# Side-chain changes in a minibinder against a STAS domain-containing protein

The binder covered a largely helical surface of its target, a STAS domain-containing protein, where leucine, isoleucine and methionine lay among charged side chains, mostly lysines. All structures and outcomes here were computed, and no affinity was measured.

Target sequence: MINMNINEDEKRVYIDVSGFISKKEASNFLNTYKQTMKNKKISLYKLVVSPSFFECEDEEDIRTVCMSFLKTGYKKIYLVDEENYIMNNLSLKPIEKKLFLKSVKVVNTKGAIK

Starting binder sequence: SEAERIARKLRALRADTDEVVVVAAREPEPDLRDNVESVLDVIQDIIGEHLAEVGEAGTDEDALEYLREKLAQLQSSNQDVIEALEAARARR

Predicted complex (target, then binder):
């Protein structure tokens, strides 16, 4: 399941991922995400991604969603990656990974998020 | 003004990135070409967003500091693409 919650007072987008993610669910999420962000001044917002243990039907969807987040132009992107699960399983191409590491602050707990 | 300086640097970076896109399109190795074109697309999108933001920043020092940091990150990412393309050409 992919859940998105937007806190307009904080100017933060929270995305929580858990369980099994079908290709259809990933596609539906991206469509909803793009429509939701279309009318916002995104540079005011911070993104917080908090994955729990999850599995994707198609691992390429992790890359596709990651690249979409990078293209959005958030003020800051935080990845809460306890035990490096995402970093160990992220299938970005080498130069994409360099871009990711410049753009995303990887933290081990939500308490490190400003 | 500082906003005008940042805007000039963003426009210069956009021009540099546009040239890198032309070079990337000529790269014969398809996996490298696809990889660098994906990154260049992100860089171009973000430059556009930040050009709009710098136009609104005025004299807001926090906004200008943010934009300087993002400009540096974009410059570094563009350089990574250039270096990858050059390294591939040197191996041929």
């Amino acid at each position: 399941m992919i859940n998105m919650n937007i806190n307009e007072d904080e100017k933060r987008v929270y995305i929580d991922v858990s369980g099994f993610i079908s290709k259809k669910e990933a596609s539906n999420f991206l469509n909803t995400y793009k429509q939701t962000m279309k009318n916002k001044k995104i540079s005011l917002y911070k993104l917080v991604v908090s994955p729990s243990f999850f599995e994707c039907e198609d691992e390429e969807d992790i890359r596709t969603v990651c690249m979409s987040f990078l293209k959005t132009g958030y003020k800051k992107i935080y990845l809460v990656d306890e035990e490096n699960y995402i970093m160990n399983n992220l299938s970005l191409k080498p130069i994409e990974k360099k871009l990711f590491l410049k753009s995303v602050k990887v933290v081990n707990t939500k308490g490190a998020i400003k | 003004s500082e906003a005008e300086r940042i805007a000039r640097k963003l426009r210069a970076l956009r021009a540099d990135t546009d040239e890198v896109v032309v070079v990337a399109a000529r790269e014969p190795e398809p996996d490298l070409r696809d990889n660098v074109e994906s990154v260049l697309d992100v860089i171009q999108d973000i430059i556009g967003e930040h050009l709009a933001e710098v136009g609104e920043a005025g004299t807001d020092e926090d906004a200008l500091e943010y934009l300087r940091e993002k400009l540096a990150q974009l410059q570094s990412s563009n350089q990574d693409v250039i270096e990858a393309l050059e390294a591939a050409r040197a191996r041929r």

The 92-residue binder faced this surface with its second and third helices. Each mutant was made from, and compared with, the best design so far, called the parent. Changes always refer to binder residues.

1. Ala84 to Met was predicted to be harmful. The alanine, on helix 3, had rested against target Ile95, and the mutant could not be placed reliably. Methionine may have needed more room than was available.

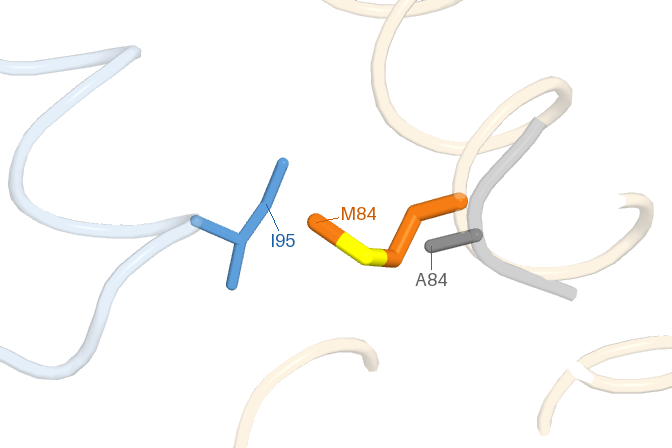
Ala84 to Met beside target Ile95, with the old side chain gray, the new one orange and the target blue. Dashes in these pictures mark polar contacts in a single prediction; the text goes by what most predictions agree on, which may be fewer bonds.

2. Val39 to Ala, on helix 2, was also predicted to be harmful. Valine had packed against target Ile95 and Glu96, and no dependable complex emerged without it. Trimming two methyl groups probably removed useful nonpolar contact.

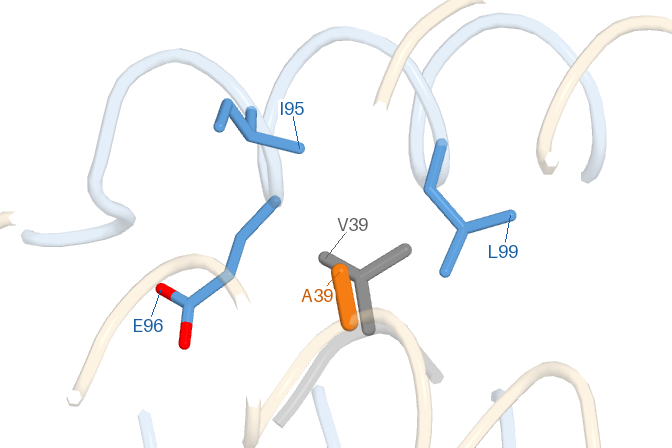
Val39 to Ala, with target Ile95, Glu96 and Leu99.

3. Ser77 to Asn, on helix 3, came out as harmful in the prediction. Serine had only grazed target Leu99 and Lys102. The mutant's placement was uncertain, perhaps because the larger amide fitted poorly there.

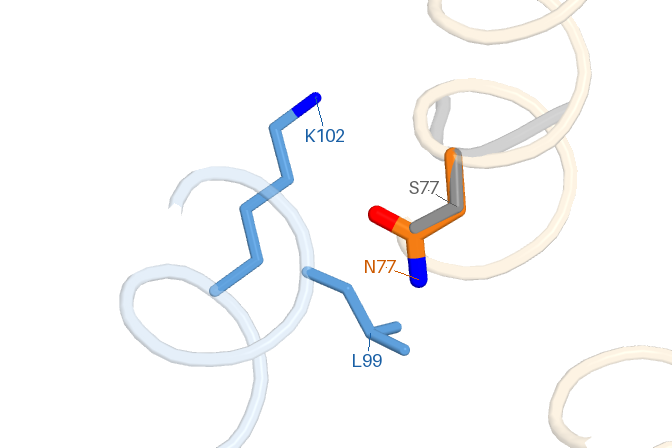
Ser77 to Asn, with target Leu99 and Lys102.

4. Asp80 to Glu was predicted to be harmful. Aspartate had formed a salt bridge from helix 3 to target Lys102. Glutamate kept the charge but gave no reliable complex, suggesting that length mattered too.

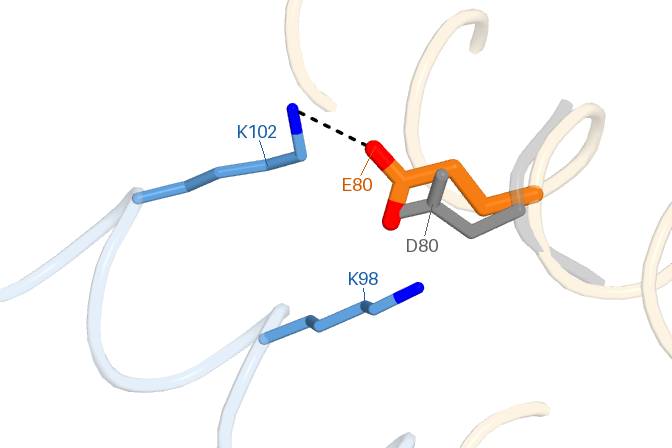
Asp80 to Glu, with target Lys98 and Lys102.

5. Gln73 to Leu, on helix 3, was predicted to be helpful. Glutamine had scarcely reached target Lys102, whereas leucine packed against it, plausibly using the hydrocarbon stretch that precedes a lysine's charged tip. Binder Asn35 also gained a hydrogen bond to the backbone of target Ile95. This mutant became the parent.

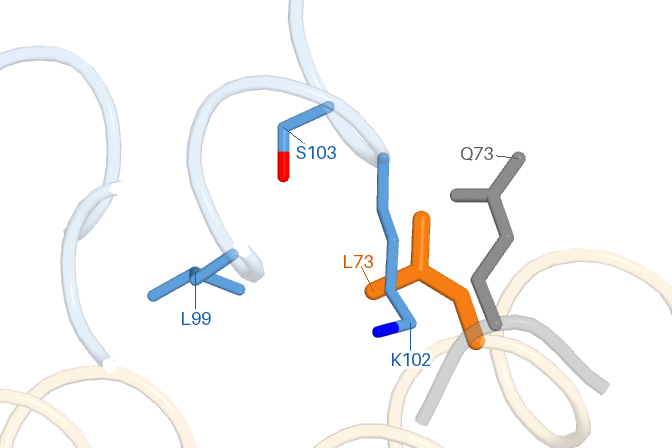
Gln73 to Leu, with target Leu99, Lys102 and Ser103.

6. For Ser38 to Ile, on helix 2, the predicted effect was harmful. Serine had touched and hydrogen-bonded to target Glu96. Isoleucine, lacking a hydroxyl, met target Met67 instead, and binder Asn35 lost its new bond. The added nonpolar contact apparently did not repay those losses.

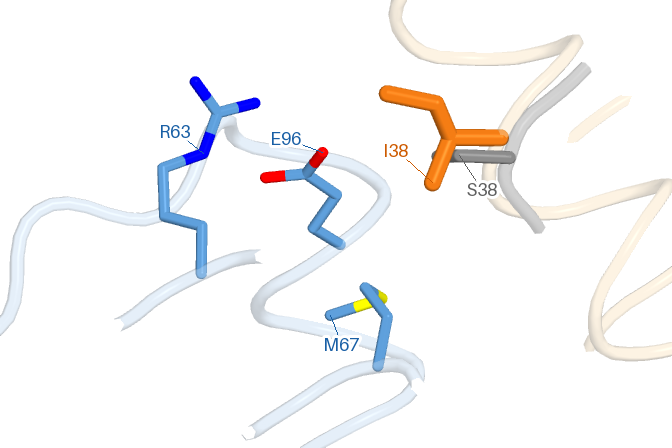
Ser38 to Ile, with target Arg63, Met67 and Glu96.

7. Ser77 to Trp was predicted to be very harmful. With a bulky ring replacing serine's light touch on target Leu99 and Lys102, the binder had no trustworthy placement, possibly through crowding.

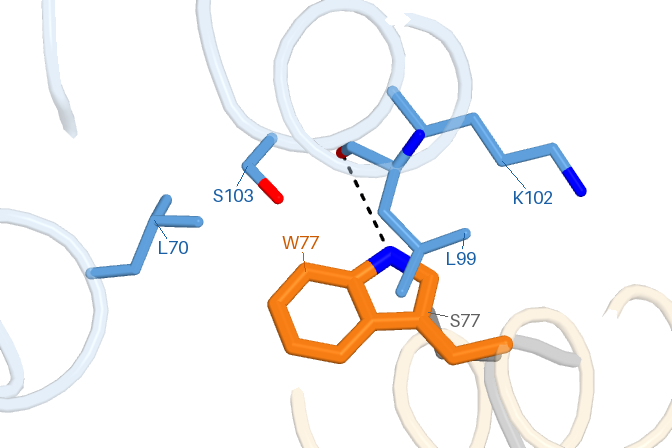
Ser77 to Trp, with target Leu70, Leu99, Lys102 and Ser103.

8. Ile46 to Leu and Glu53 to Val, both on helix 2, were together predicted to be very helpful. Isoleucine had skimmed target Leu70, Lys71 and Gly73, while leucine settled against Lys71. Valine gave up glutamate's hydrogen bonds to target Ser43. Elsewhere, binder Leu73 gained contact with target Ser103, and binder Glu56 lost its salt bridge to target Lys41. Better packing may have outweighed the polar losses, though neither change was tested alone. Both were carried forward.

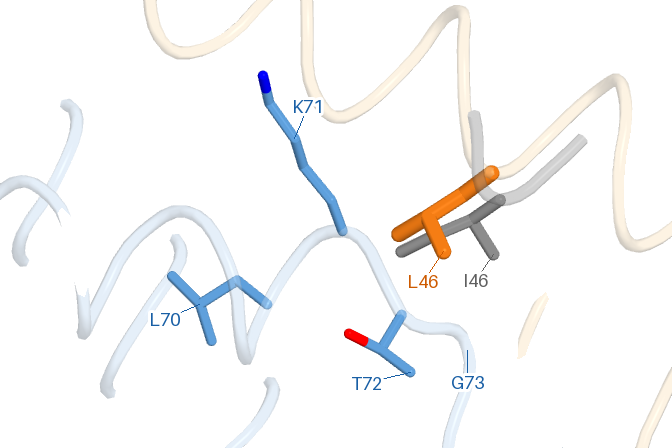
Ile46 to Leu, with target Leu70, Lys71, Thr72 and Gly73.

9. Ser77 to Met was predicted to be harmful. Methionine reached further than serine, packing against target Lys98, Leu99 and Lys102. However, binder Leu73, Ser76 and Asp80 lost their packing with target Ser103, Lys102 and Lys98, respectively. The longer side chain seemingly gained contacts at its neighbors' expense.

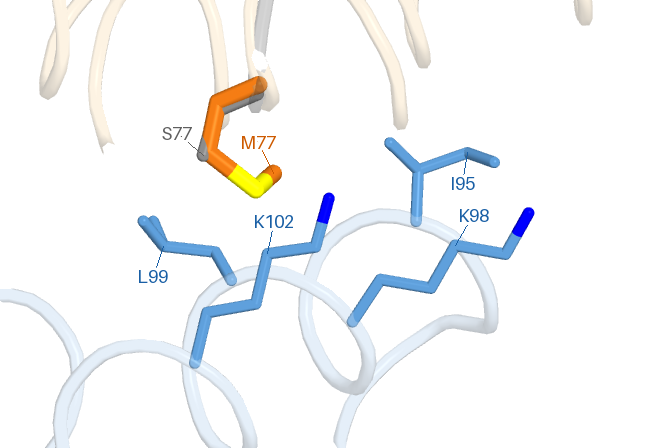
Ser77 to Met, with target Ile95, Lys98, Leu99 and Lys102.

10. Combining Val39 to His with Ser77 to Gln was predicted to be very harmful. Valine had lain against target Ile95 and Glu96, and serine near Leu99 and Lys102. No credible complex emerged, and either larger, polar replacement could have been responsible.

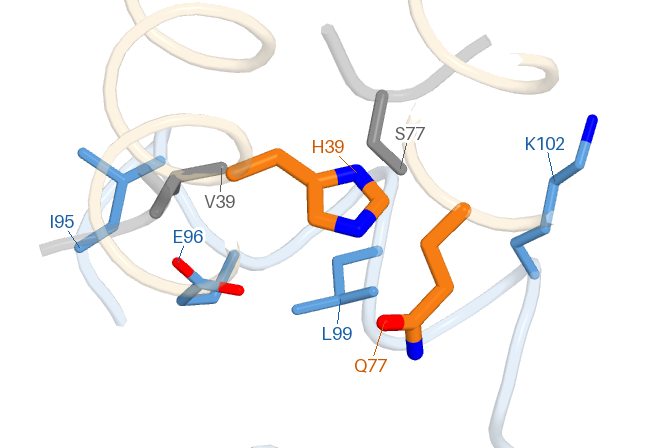
Val39 to His and Ser77 to Gln, with target Ile95, Glu96, Leu99 and Lys102.

11. Asp41 to Gln with Lys70 to Trp was very harmful in the prediction. On helix 2, neutral glutamine lost aspartate's salt bridge to target Lys71. On helix 3, tryptophan lost lysine's hydrogen bond to the backbone of target Lys75 and merely brushed Tyr74. Either loss could have mattered.

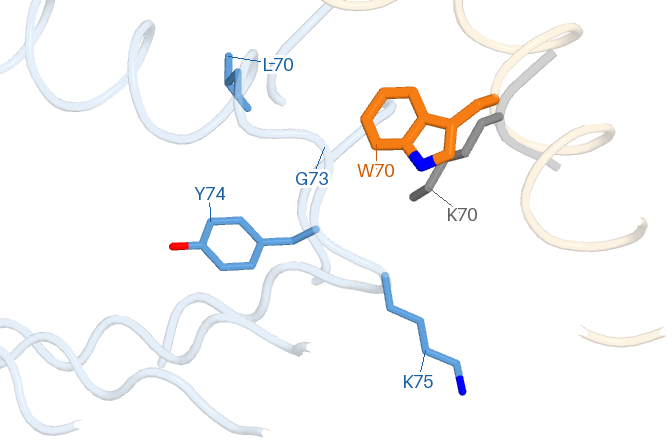
Lys70 to Trp, with target Leu70, Gly73, Tyr74 and Lys75.

12. Val42 to Met with Ser76 to Glu was predicted to be very harmful. Valine, on helix 2, had nestled among target Leu70, Lys71 and Leu99, whereas methionine contacted Met67 and Leu99. Glutamate, on helix 3, stayed against target Lys102 without serine's hydrogen bond. This mutant alone could not separate the two effects.

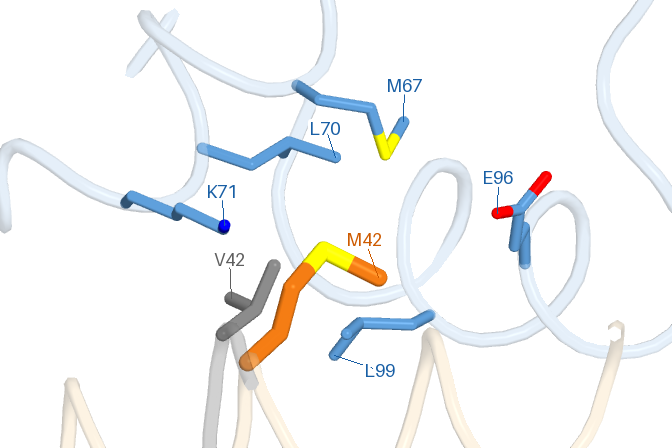
Val42 to Met, with target Met67, Leu70, Lys71 and Leu99.

13. Val42 to Met alone was likewise predicted to be very harmful, so it could account for the previous result. Methionine kept valine's partners and added target Met67, but binder Asn35, Leu73 and Asp80 each lost contact elsewhere. Compact valine probably let the helices sit more snugly.

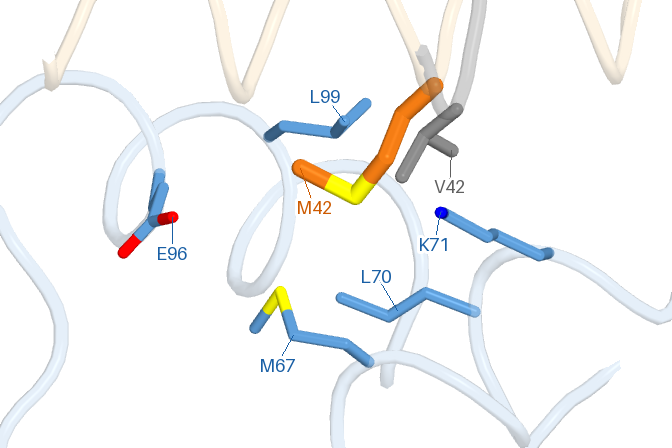
Val42 to Met, with target Met67, Leu70, Lys71, Glu96 and Leu99.

14. Ser77 to Trp, repeated on the newer parent, was again predicted to be very harmful. Unlike serine, the ring pressed against target Leu70 and Leu99. Some contacts appeared elsewhere, but binder Asn35 lost its hydrogen bonds to the target backbone, and binder Ser38 its packing with target Glu96. Bulk here apparently disturbed the neighboring helix.

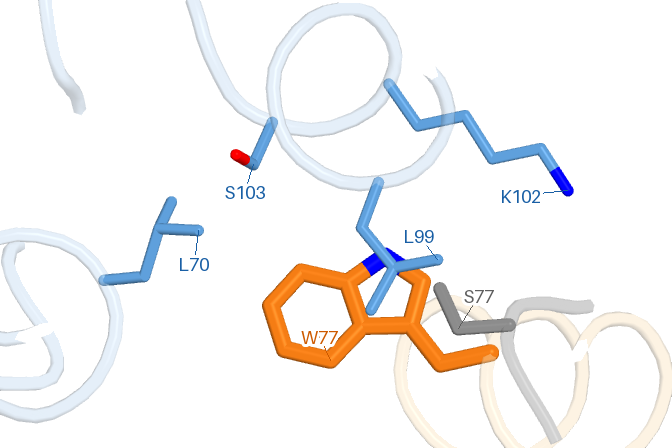
Ser77 to Trp, with target Leu70, Leu99, Lys102 and Ser103.

15. Asn35 to Gly, on helix 2, was predicted to be helpful. Asparagine had packed against target Lys93 and Ile95 and hydrogen-bonded to the backbone of Ile95 and Glu96, all of which glycine hardly touched. Binder Leu73 and Ala84 also lost some packing. In exchange, binder Asp31 formed a salt bridge with target Lys93, and binder Val36 and Val39 met target Ile95 and Leu99, respectively. Removing the side chain may have let the helix settle better. The parent now carried Gly35.

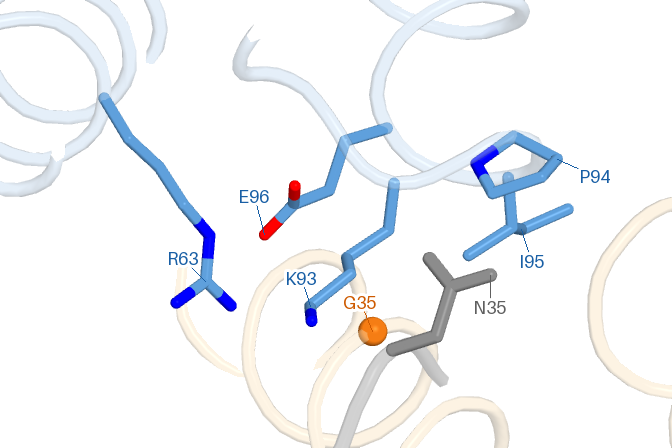
Asn35 to Gly, with target Arg63, Lys93, Ile95 and Glu96.

16. Ser76 to Met was predicted to be harmless but brought no gain, so the parent stayed. Methionine kept serine's packing against target Lys102 without the hydrogen bond, suggesting that this bond was dispensable.

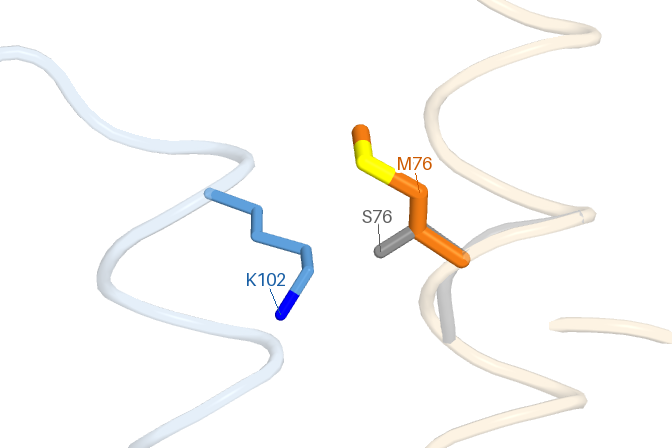
Ser76 to Met, with target Lys102.

17. Asp45 to Thr and Glu49 to Lys, on helix 2, were jointly predicted to be helpful. Threonine still lay against target Lys71 but lost aspartate's salt bridge. Where glutamate had grazed target Ile42, lysine hydrogen-bonded to the backbone of target Lys71 and Thr72. Binder Lys70 also gained packing with target Lys75. An amino group suits backbone carbonyls, which may explain the gain, though neither change was isolated. Both were kept.

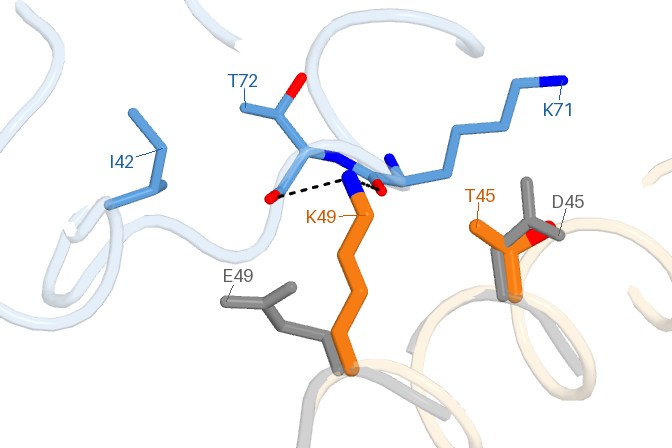
Asp45 to Thr and Glu49 to Lys, with target Ile42, Lys71 and Thr72.

18. Asp18 to Glu with Ser76 to Glu was predicted to be harmless, about level with the parent, which was retained. Position 18, on helix 1, had no lasting target contact in either form. Glu76 exchanged serine's hydrogen bonds to target Lys102 for packing and a salt bridge, while binder Lys70 lost its packing with target Lys75. The trade appeared even.

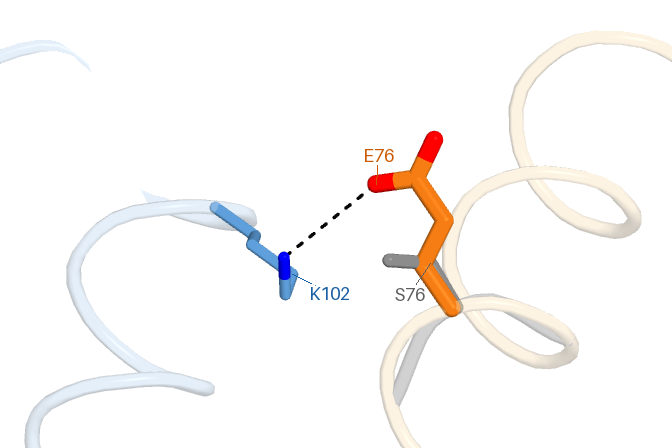
Ser76 to Glu, with target Lys102.

The best design was mutant 17, predicted to be far better than the start, with a confidently modelled interface. It carried Asn35 to Gly, Asp45 to Thr, Ile46 to Leu, Glu49 to Lys, Glu53 to Val and Gln73 to Leu.

Final binder sequence: SEAERIARKLRALRADTDEVVVVAAREPEPDLRDGVESVLDVIQTLIGKHLAVVGEAGTDEDALEYLREKLALLQSSNQDVIEALEAARARR

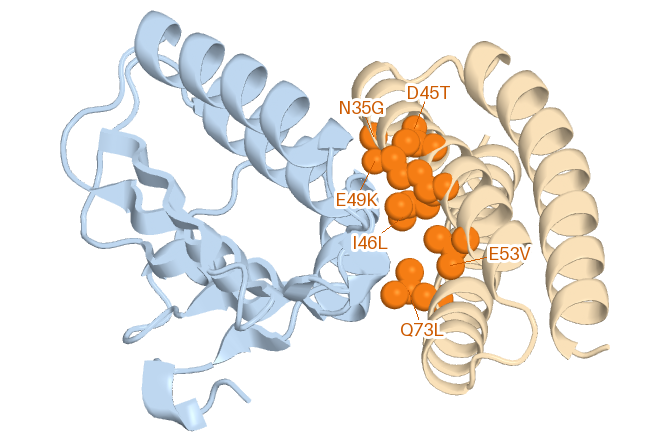
The final complex, with the target pale blue, the binder pale orange and side chains that differ from the start as orange spheres.

Against this target, the predictions favored modestly sized nonpolar side chains at the center. Binder Val36, Val39, Val42 and Val81 covered the patch formed by target Leu70, Ile95 and Leu99, while binder Leu46 and Leu73 lay against target Lys71 and Lys102. Glycine was preferred to asparagine at binder position 35.

Around that center, the favored design paired binder Asp31, Asp34, Asp41 and Asp80 with target Lys93, Arg63, Lys71 and Lys102, respectively. Binder Ser38 offered a hydroxyl to target Glu96, and binder Lys49 and Lys70 bonded to the target backbone. Binder position 76 tolerated some variety.

The predictions disfavored enlarging binder Val42, Ser77 or Ala84, shrinking Val39, lengthening Asp80 and replacing Ser38 with isoleucine. Above all, they favored side chains that fitted alongside their neighbors over bulkier ones that gained contacts locally while costing others across the interface.